# Fitting a minibinder to YbeY

On the endoribonuclease YbeY from Thermotogota, this binder covers an exposed strand edge and a neighbouring patch of aromatic and aliphatic side chains, bordered by acidic residues. The 63-residue minibinder lays its helix across the patch and pairs its third strand with the edge.

Target sequence: MKIIINNATSKEVDTDRLKELIVKILESELDELPDSTLNVLLTTDEEMTYYNETYRHKKGPTDVLSFEYGLDDPEAVGDIVISLETIEKQAKEFGNTFQEELSLMLIHGVLHILGYDHEGDEEEAKIMFEKQEDYFNKYGKNISI

Starting binder: QLIPYTEEEIELFRIEAELIKKIMKRMYPDAEVEVIRERDEYHDDLYLRLEINGKVKKVKVHF

Co-folded model of the target and the binder:
Amino acid sequence: MKIIINNATSKEVDTDRLKELIVKILESELDELPDSTLNVLLTTDEEMTYYNETYRHKKGPTDVLSFEYGLDDPEAVGDIVISLETIEKQAKEFGNTFQEELSLMLIHGVLHILGYDHEGDEEEAKIMFEKQEDYFNKYGKNISI
Amino acid sequence: QLIPYTEEEIELFRIEAELIKKIMKRMYPDAEVEVIRERDEYHDDLYLRLEINGKVKKVKVHF
Repeated sequence: MKIIINNATSKEVDTDRLKELIVKILESELDELPDSTLNVLLTTDEEMTYYNETYRHKKGPTDVLSFEYGLDDPEAVGDIVISLETIEKQAKEFGNTFQEELSLMLIHGVLHILGYDHEGDEEEAKIMFEKQEDYFNKYGKNISI
Repeated sequence: QLIPYTEEEIELFRIEAELIKKIMKRMYPDAEVEVIRERDEYHDDLYLRLEINGKVKKVKVHF
């Protein structure tokens, strides 16, 4: 499994820690890691923020856009796109550090790539959010101050 | 048997598809994104057909 994190912003990000987080989640969820790629793009895309504020507010919040291609795709299992502008706002609101909030959203995106979903069945949503919280507590929260 | 998509659901999907096209072209300049609706006796599927680097992918997008 190749994990590529592209930071298309001027914000400092600990990409090595983010890769470690992704690997820990994948190893916890899968018996074997696919021989493929997972791509992450960190961006300050204002259109993504505008869309979330305008249209997704009615369906629930989302801070990450995940493209699930399938675990059997030989070129990429997924692309995850995260708006760092949204992360900065949410970290202040919830009292988390920037890195903690970014880790939480990355966990969310990885669970989507694995096929978890929260927009349909309430039981599926509960399972996904419980896993998200568990992985955050185990692997994402240790950067707090 | 079949619960078809509403007009409102289709319109929102088209708006989402336009955002996705812009993001995908930023990542893959030659990307093509097409809204596909496939309907048969058992299914009414509304999804994106994505072409990246000359290869077609069936993708599920999560917001």

Every structure and effect here is computed, and none is measured. Mutations are always in the binder, and each mutant is built on and compared with the reference, the best design so far.

## The helix face and the paired strand

Binder I23 and M27 both touch target V81, while K60 and H62 pair with the target strand and reach target D117 and H112, respectively. What do I23R, M27I, K60L and H62R do together?

Result: Predicted affinity falls sharply, and no reliable complex emerges. Arginine at 23 may suit its nonpolar surroundings poorly, but no mutation is isolated.

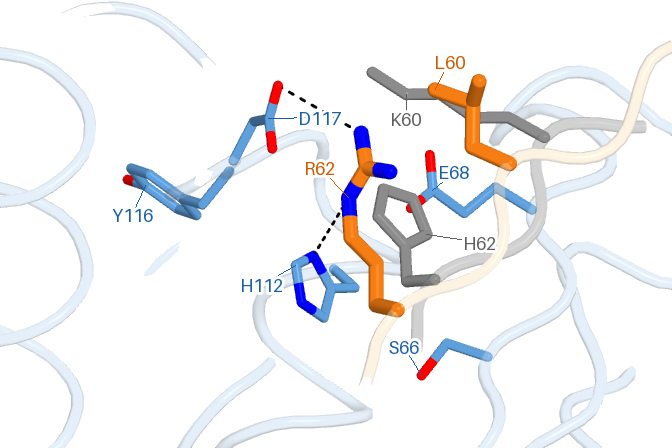
H62R and K60L near target S66, E68, H112 and D117, with old side chains gray, new ones orange and target residues blue. Here and below, any dashes link polar atoms that lie close in one sampled model; the discussion ignores those that don't recur across predictions.

Binder E16 hydrogen-bonds to target Y51, and L19 rests against target E47, M48 and Y51. What if E16W and L19I join the strand mutations K60Y and H62S?

Result: This mutant ranks far worse and cannot be placed with confidence. Removing the charges that pair with target R56 and D117 could contribute.

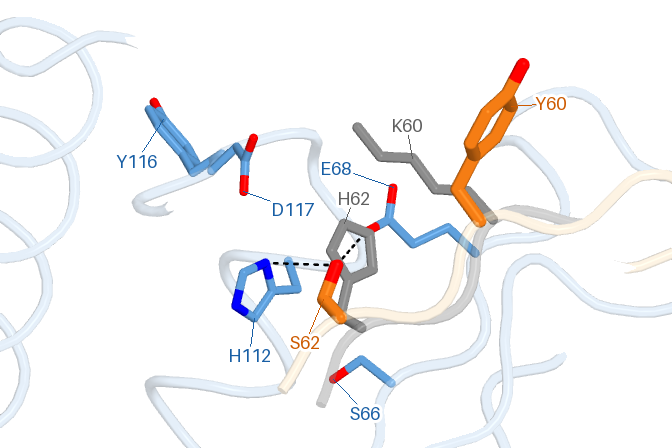
H62S and K60Y beside target S66, E68, H112 and D117.

Binder I15 touches target Y55, K57 forms salt bridges with target D73 and E75, and I52 and K58 graze target Y69. How do I15M, I52T, K57E and K58L fare?

Result: The ranking hardly moves, and the reference stays. M15 adds contact with target Y50, while E57 faces like charges. Either those salt bridges matter little or gains elsewhere offset their loss.

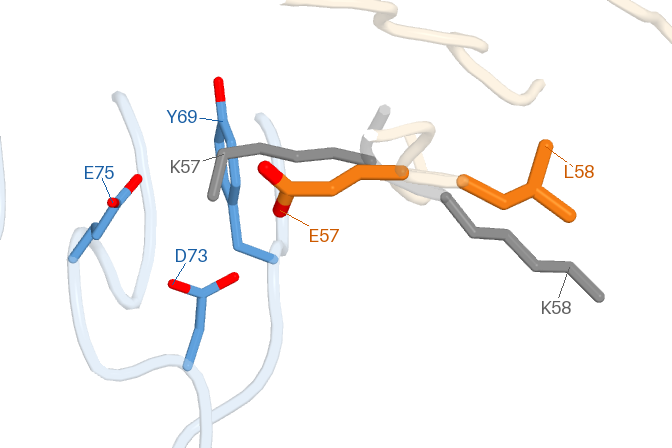
K57E and K58L near target Y69, D73 and E75.

## The helix and the sheet beside it

Binder E7, early in the helix, has no lasting contact with the target. Does E7P matter?

Result: Predicted affinity rises, and this mutant becomes the reference. P7 makes no steady contact either, though binder K22 gains a salt bridge to target D45 and binder Y28 a hydrogen bond to target Y69. Proline may steady the start of the helix.

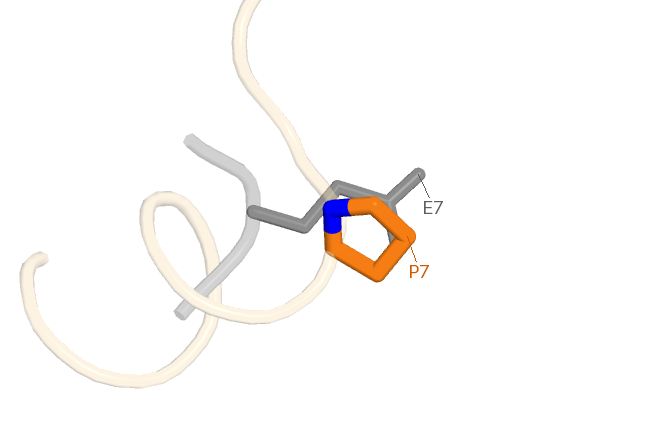
E7P, with the old binder overlaid on the new pose and no target residue near enough to draw.

Binder L48 lies against target F67. What comes of L48I?

Result: Predicted binding is essentially unchanged, so the reference keeps leucine. Isoleucine meets the same ring, suggesting that either hydrophobic shape serves.

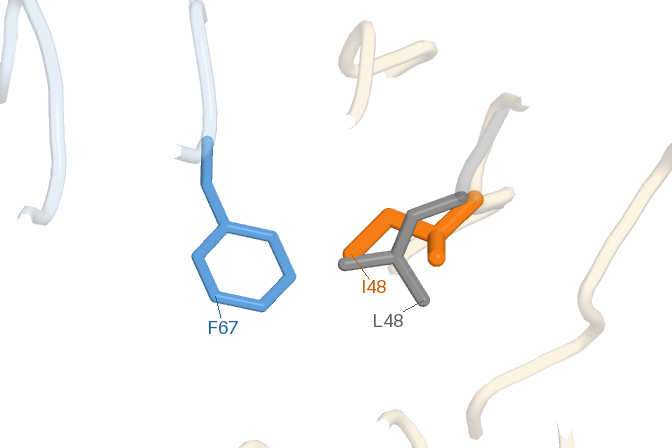
L48I beside target F67.

Binder L19 sits against target M48 and Y51, R26 brushes target T43 and D45, L50 touches target Y69, and K60 pairs with target D117. What follows from L19D, R26N, L50Y and K60Y?

Result: Predicted binding is much weaker, with no dependable placement. One plausible cost is putting aspartate beside acidic target E47, where leucine supplies nonpolar contact.

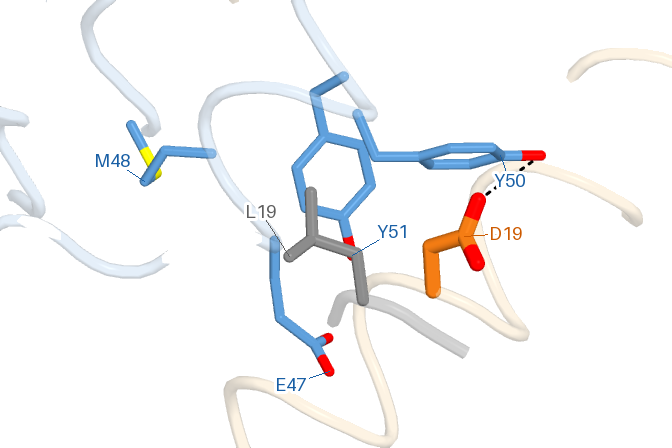
L19D among target E47, M48, Y50 and Y51.

Binder H62 bonds to target S66 through its backbone and also hydrogen-bonds to target E68 and H112. What does H62S do alone?

Result: It ranks about level with the reference and is not kept. Serine preserves the backbone bond and still touches target H112. The histidine ring seems dispensable, pointing to the accompanying mutations in the earlier H62S mutant.

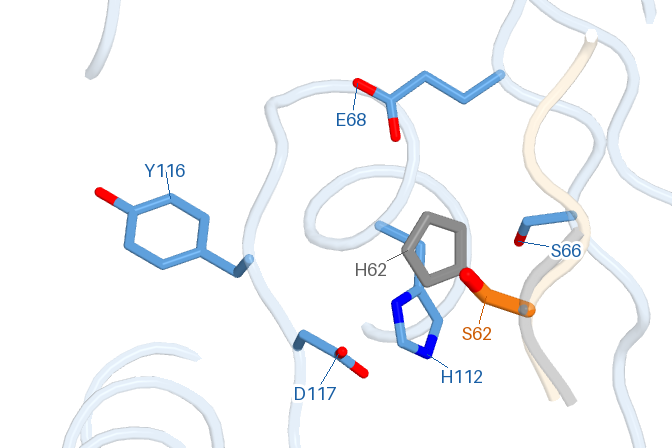
H62S near target S66, E68 and H112.

## The acidic rim and nearby tyrosines

Binder E16 bonds to target Y51, K22 pairs with target D45 and E47, I23 touches target V81, and V61 touches target F67. Where do E16Q, K22R, I23M and V61I lead?

Result: Predicted affinity falls. Three positions keep their partners, but M23 now lies against target D45 instead of V81, so lost hydrophobic packing is a possible cause.

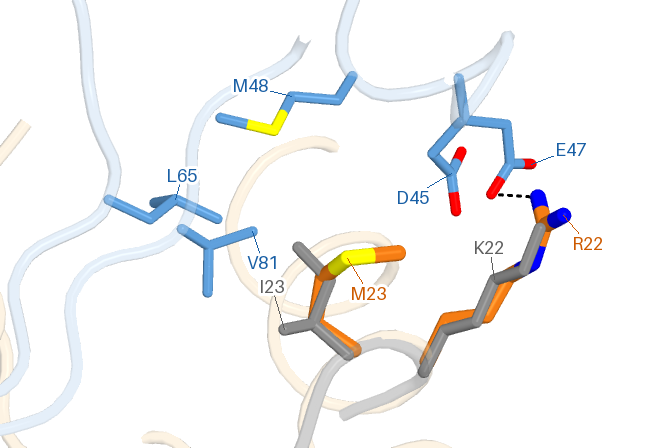
I23M and K22R near target D45, E47, L65 and V81.

Binder I15 meets target Y55, K22 the acidic rim and L48 target F67, while R49 has no regular partner. What about I15V, K22R, L48E and R49Y?

Result: The mutant ranks worse. V15 retains target Y55 and R22 retains target E47, but E48 loses target F67. A carboxylate is probably a poor match for that ring.

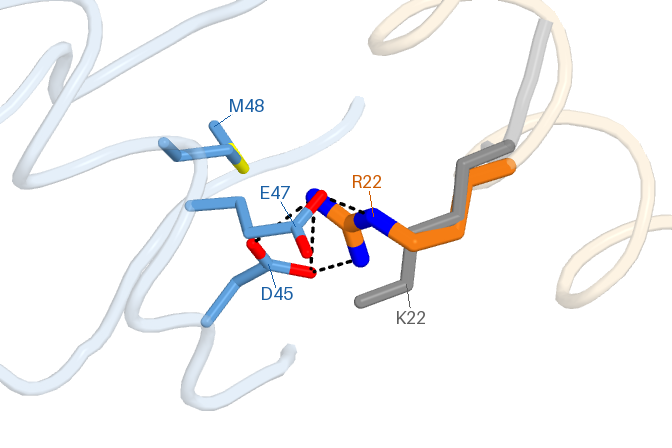
K22R beside target D45, E47 and M48.

Binder L19 and K22 both contact target E47, while L50 and K57 both touch target Y69. How does the design respond to L19R, K22G, L50V and K57R?

Result: Predicted binding is weaker. R57 keeps its salt bridges, but R19 only skims target E47, and G22 and V50 lose steady contact. Those combined losses probably explain the decline.

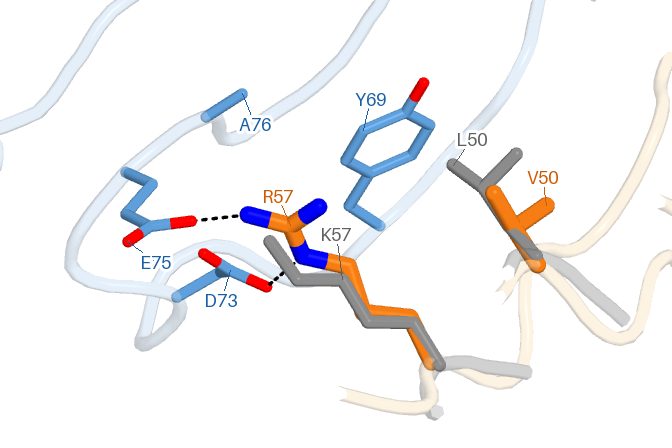
K57R and L50V near target Y69, D73 and E75.

Binder F63 nestles against target Y51, R56 and L65. What if F63L accompanies K22Y at the acidic rim, L50W at target Y69 and H62Q on the paired strand?

Result: Predicted affinity falls steeply. Strand pairing survives and W50 still touches target Y69, but Y22 cannot form salt bridges and L63 reaches only target L65. Losing either the charge or the terminal ring could matter.

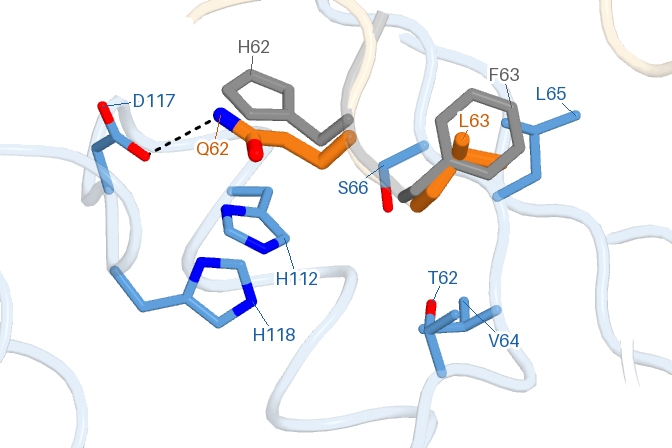
H62Q and F63L near target L65, S66, H112 and D117.

Binder I15, K22 and L48 contact target Y55, the acidic rim and target F67, respectively, while H43 has no stable partner. What happens with I15V, K22R, H43S and L48I?

Result: This mutant ranks better, and all four mutations carry forward. R22 keeps both salt bridges and lies along target E47, and binder F63 gains a backbone hydrogen bond to target H118. No single mutation can take the credit. Since I15V and K22R also appear alongside L48E and R49Y, that latter pair looks the likelier source of the earlier decline.

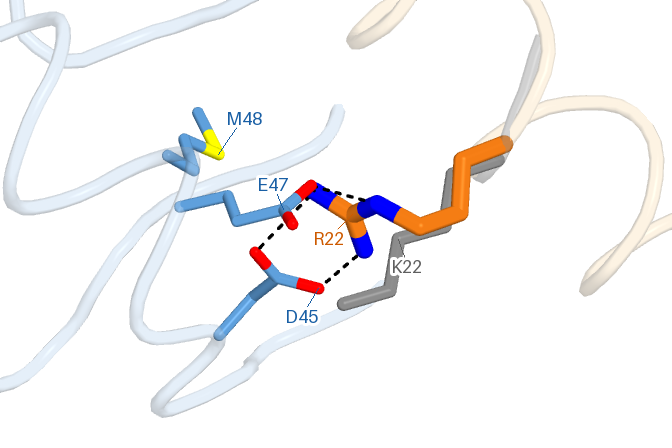
K22R with target D45, E47 and M48.

## The hydrophobic centre and its surroundings

Binder I20, M24, I48 and V61 all gather around target F67. What is the effect of I20D, M24V, I48M and V61Y?

Result: The design ranks far worse, and its position on the target is uncertain. Burying aspartate and crowding in tyrosine could each disrupt this nonpolar cluster.

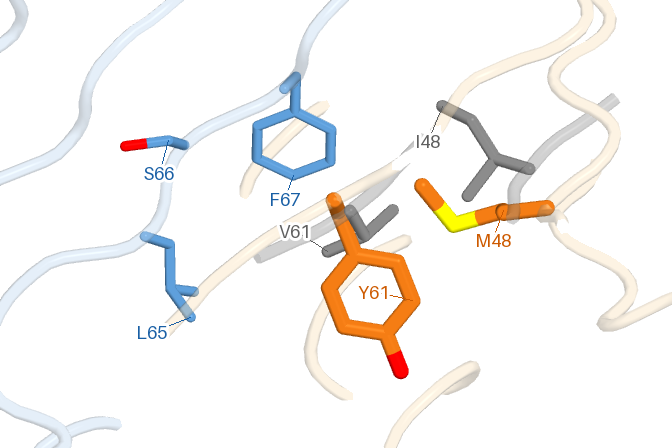
V61Y and I48M near target L65, S66 and F67.

Binder M24 touches target F67, and M27 touches target L41 and D79. What if M24I and M27R come with the reversions V15I, near target Y55, and R22K, at the rim?

Result: Predicted binding is far weaker. R27 gains a salt bridge to target D79 but leaves target L41, and binder I23 loses target V81. The new charge pair apparently cannot replace that hydrophobic packing.

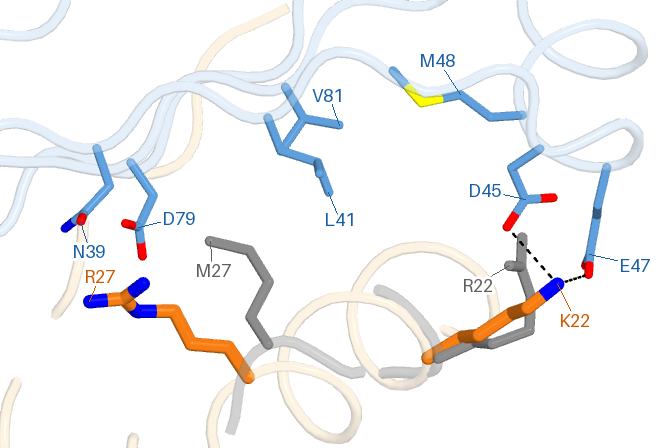
M27R and R22K near target L41, D45, E47, D79 and V81.

Binder L12 and L19 lean on target Y51, V15 lightly meets target Y51 and Y55, and L50 touches target Y69. How do L12A, V15K, L19H and L50F compare?

Result: Predicted affinity falls a long way. F50 retains target Y69 and H19 bonds to the backbone of target E47, but positions 12, 15 and 19 all lose target Y51. Uncovering that ring is a likely cost.

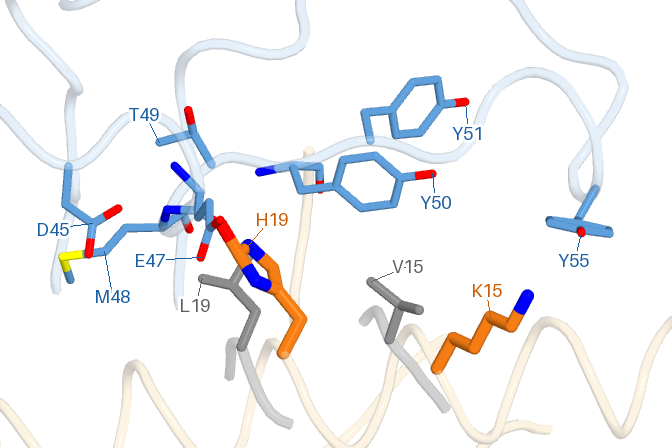
L19H and V15K near target E47, M48, Y51 and Y55.

Binder I3, E18, K25 and I52 make no persistent target contact. What do I3P, E18A, K25L and I52R change?

Result: Predicted binding is stronger, and this mutant becomes the reference. The new residues make no steady contact, and binder Y28 loses its bond to target Y69, so the contacts do not explain the gain.

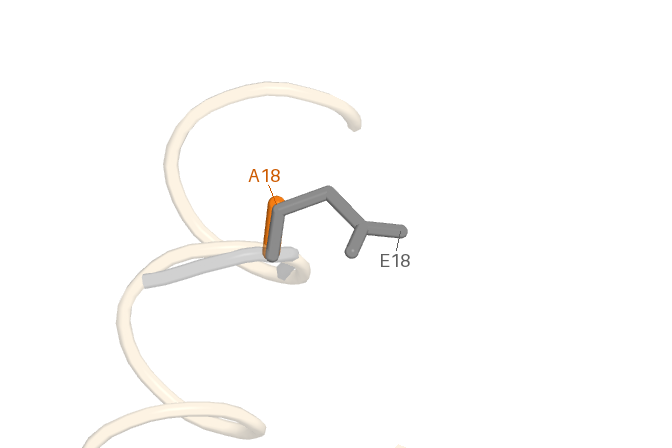
E18A, with no target residue close enough to show.

## The whole interface

This last reference is the best design overall and ranks far better than the start. It carries I3P, E7P, I15V, E18A, K22R, K25L, H43S, L48I and I52R.

Final binder: QLPPYTPEEIELFRVEAALIKRIMLRMYPDAEVEVIRERDEYSDDLYIRLERNGKVKKVKVHF

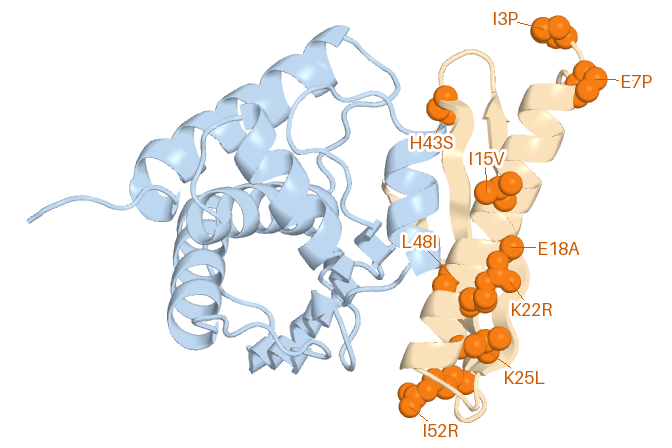
The final complex, with the target pale blue, the binder pale orange and side chains that differ from the start as orange spheres.

The predictions favor a hydrophobic centre: binder I20, M24, V59, V61 and leucine or isoleucine at 48 around target F67, with binder I23 and M27 on target V81 and L41. Binder L19 and F63 cover target Y51, and binder L50 meets target Y69.

Around that centre, they favor backbone pairing from binder positions 60 and 62 to target E68 and S66, with histidine or serine acceptable at 62. The best designs keep a positive side chain at 22 facing target E47 and lysine at 60 facing target D117. Positions outside the interface, such as binder P7, can help too.

They disfavor mutants that put charge at binder positions 19, 20, 23, 27 or 48, or strip contact from target Y51, although each of those warnings rests on several mutations made together.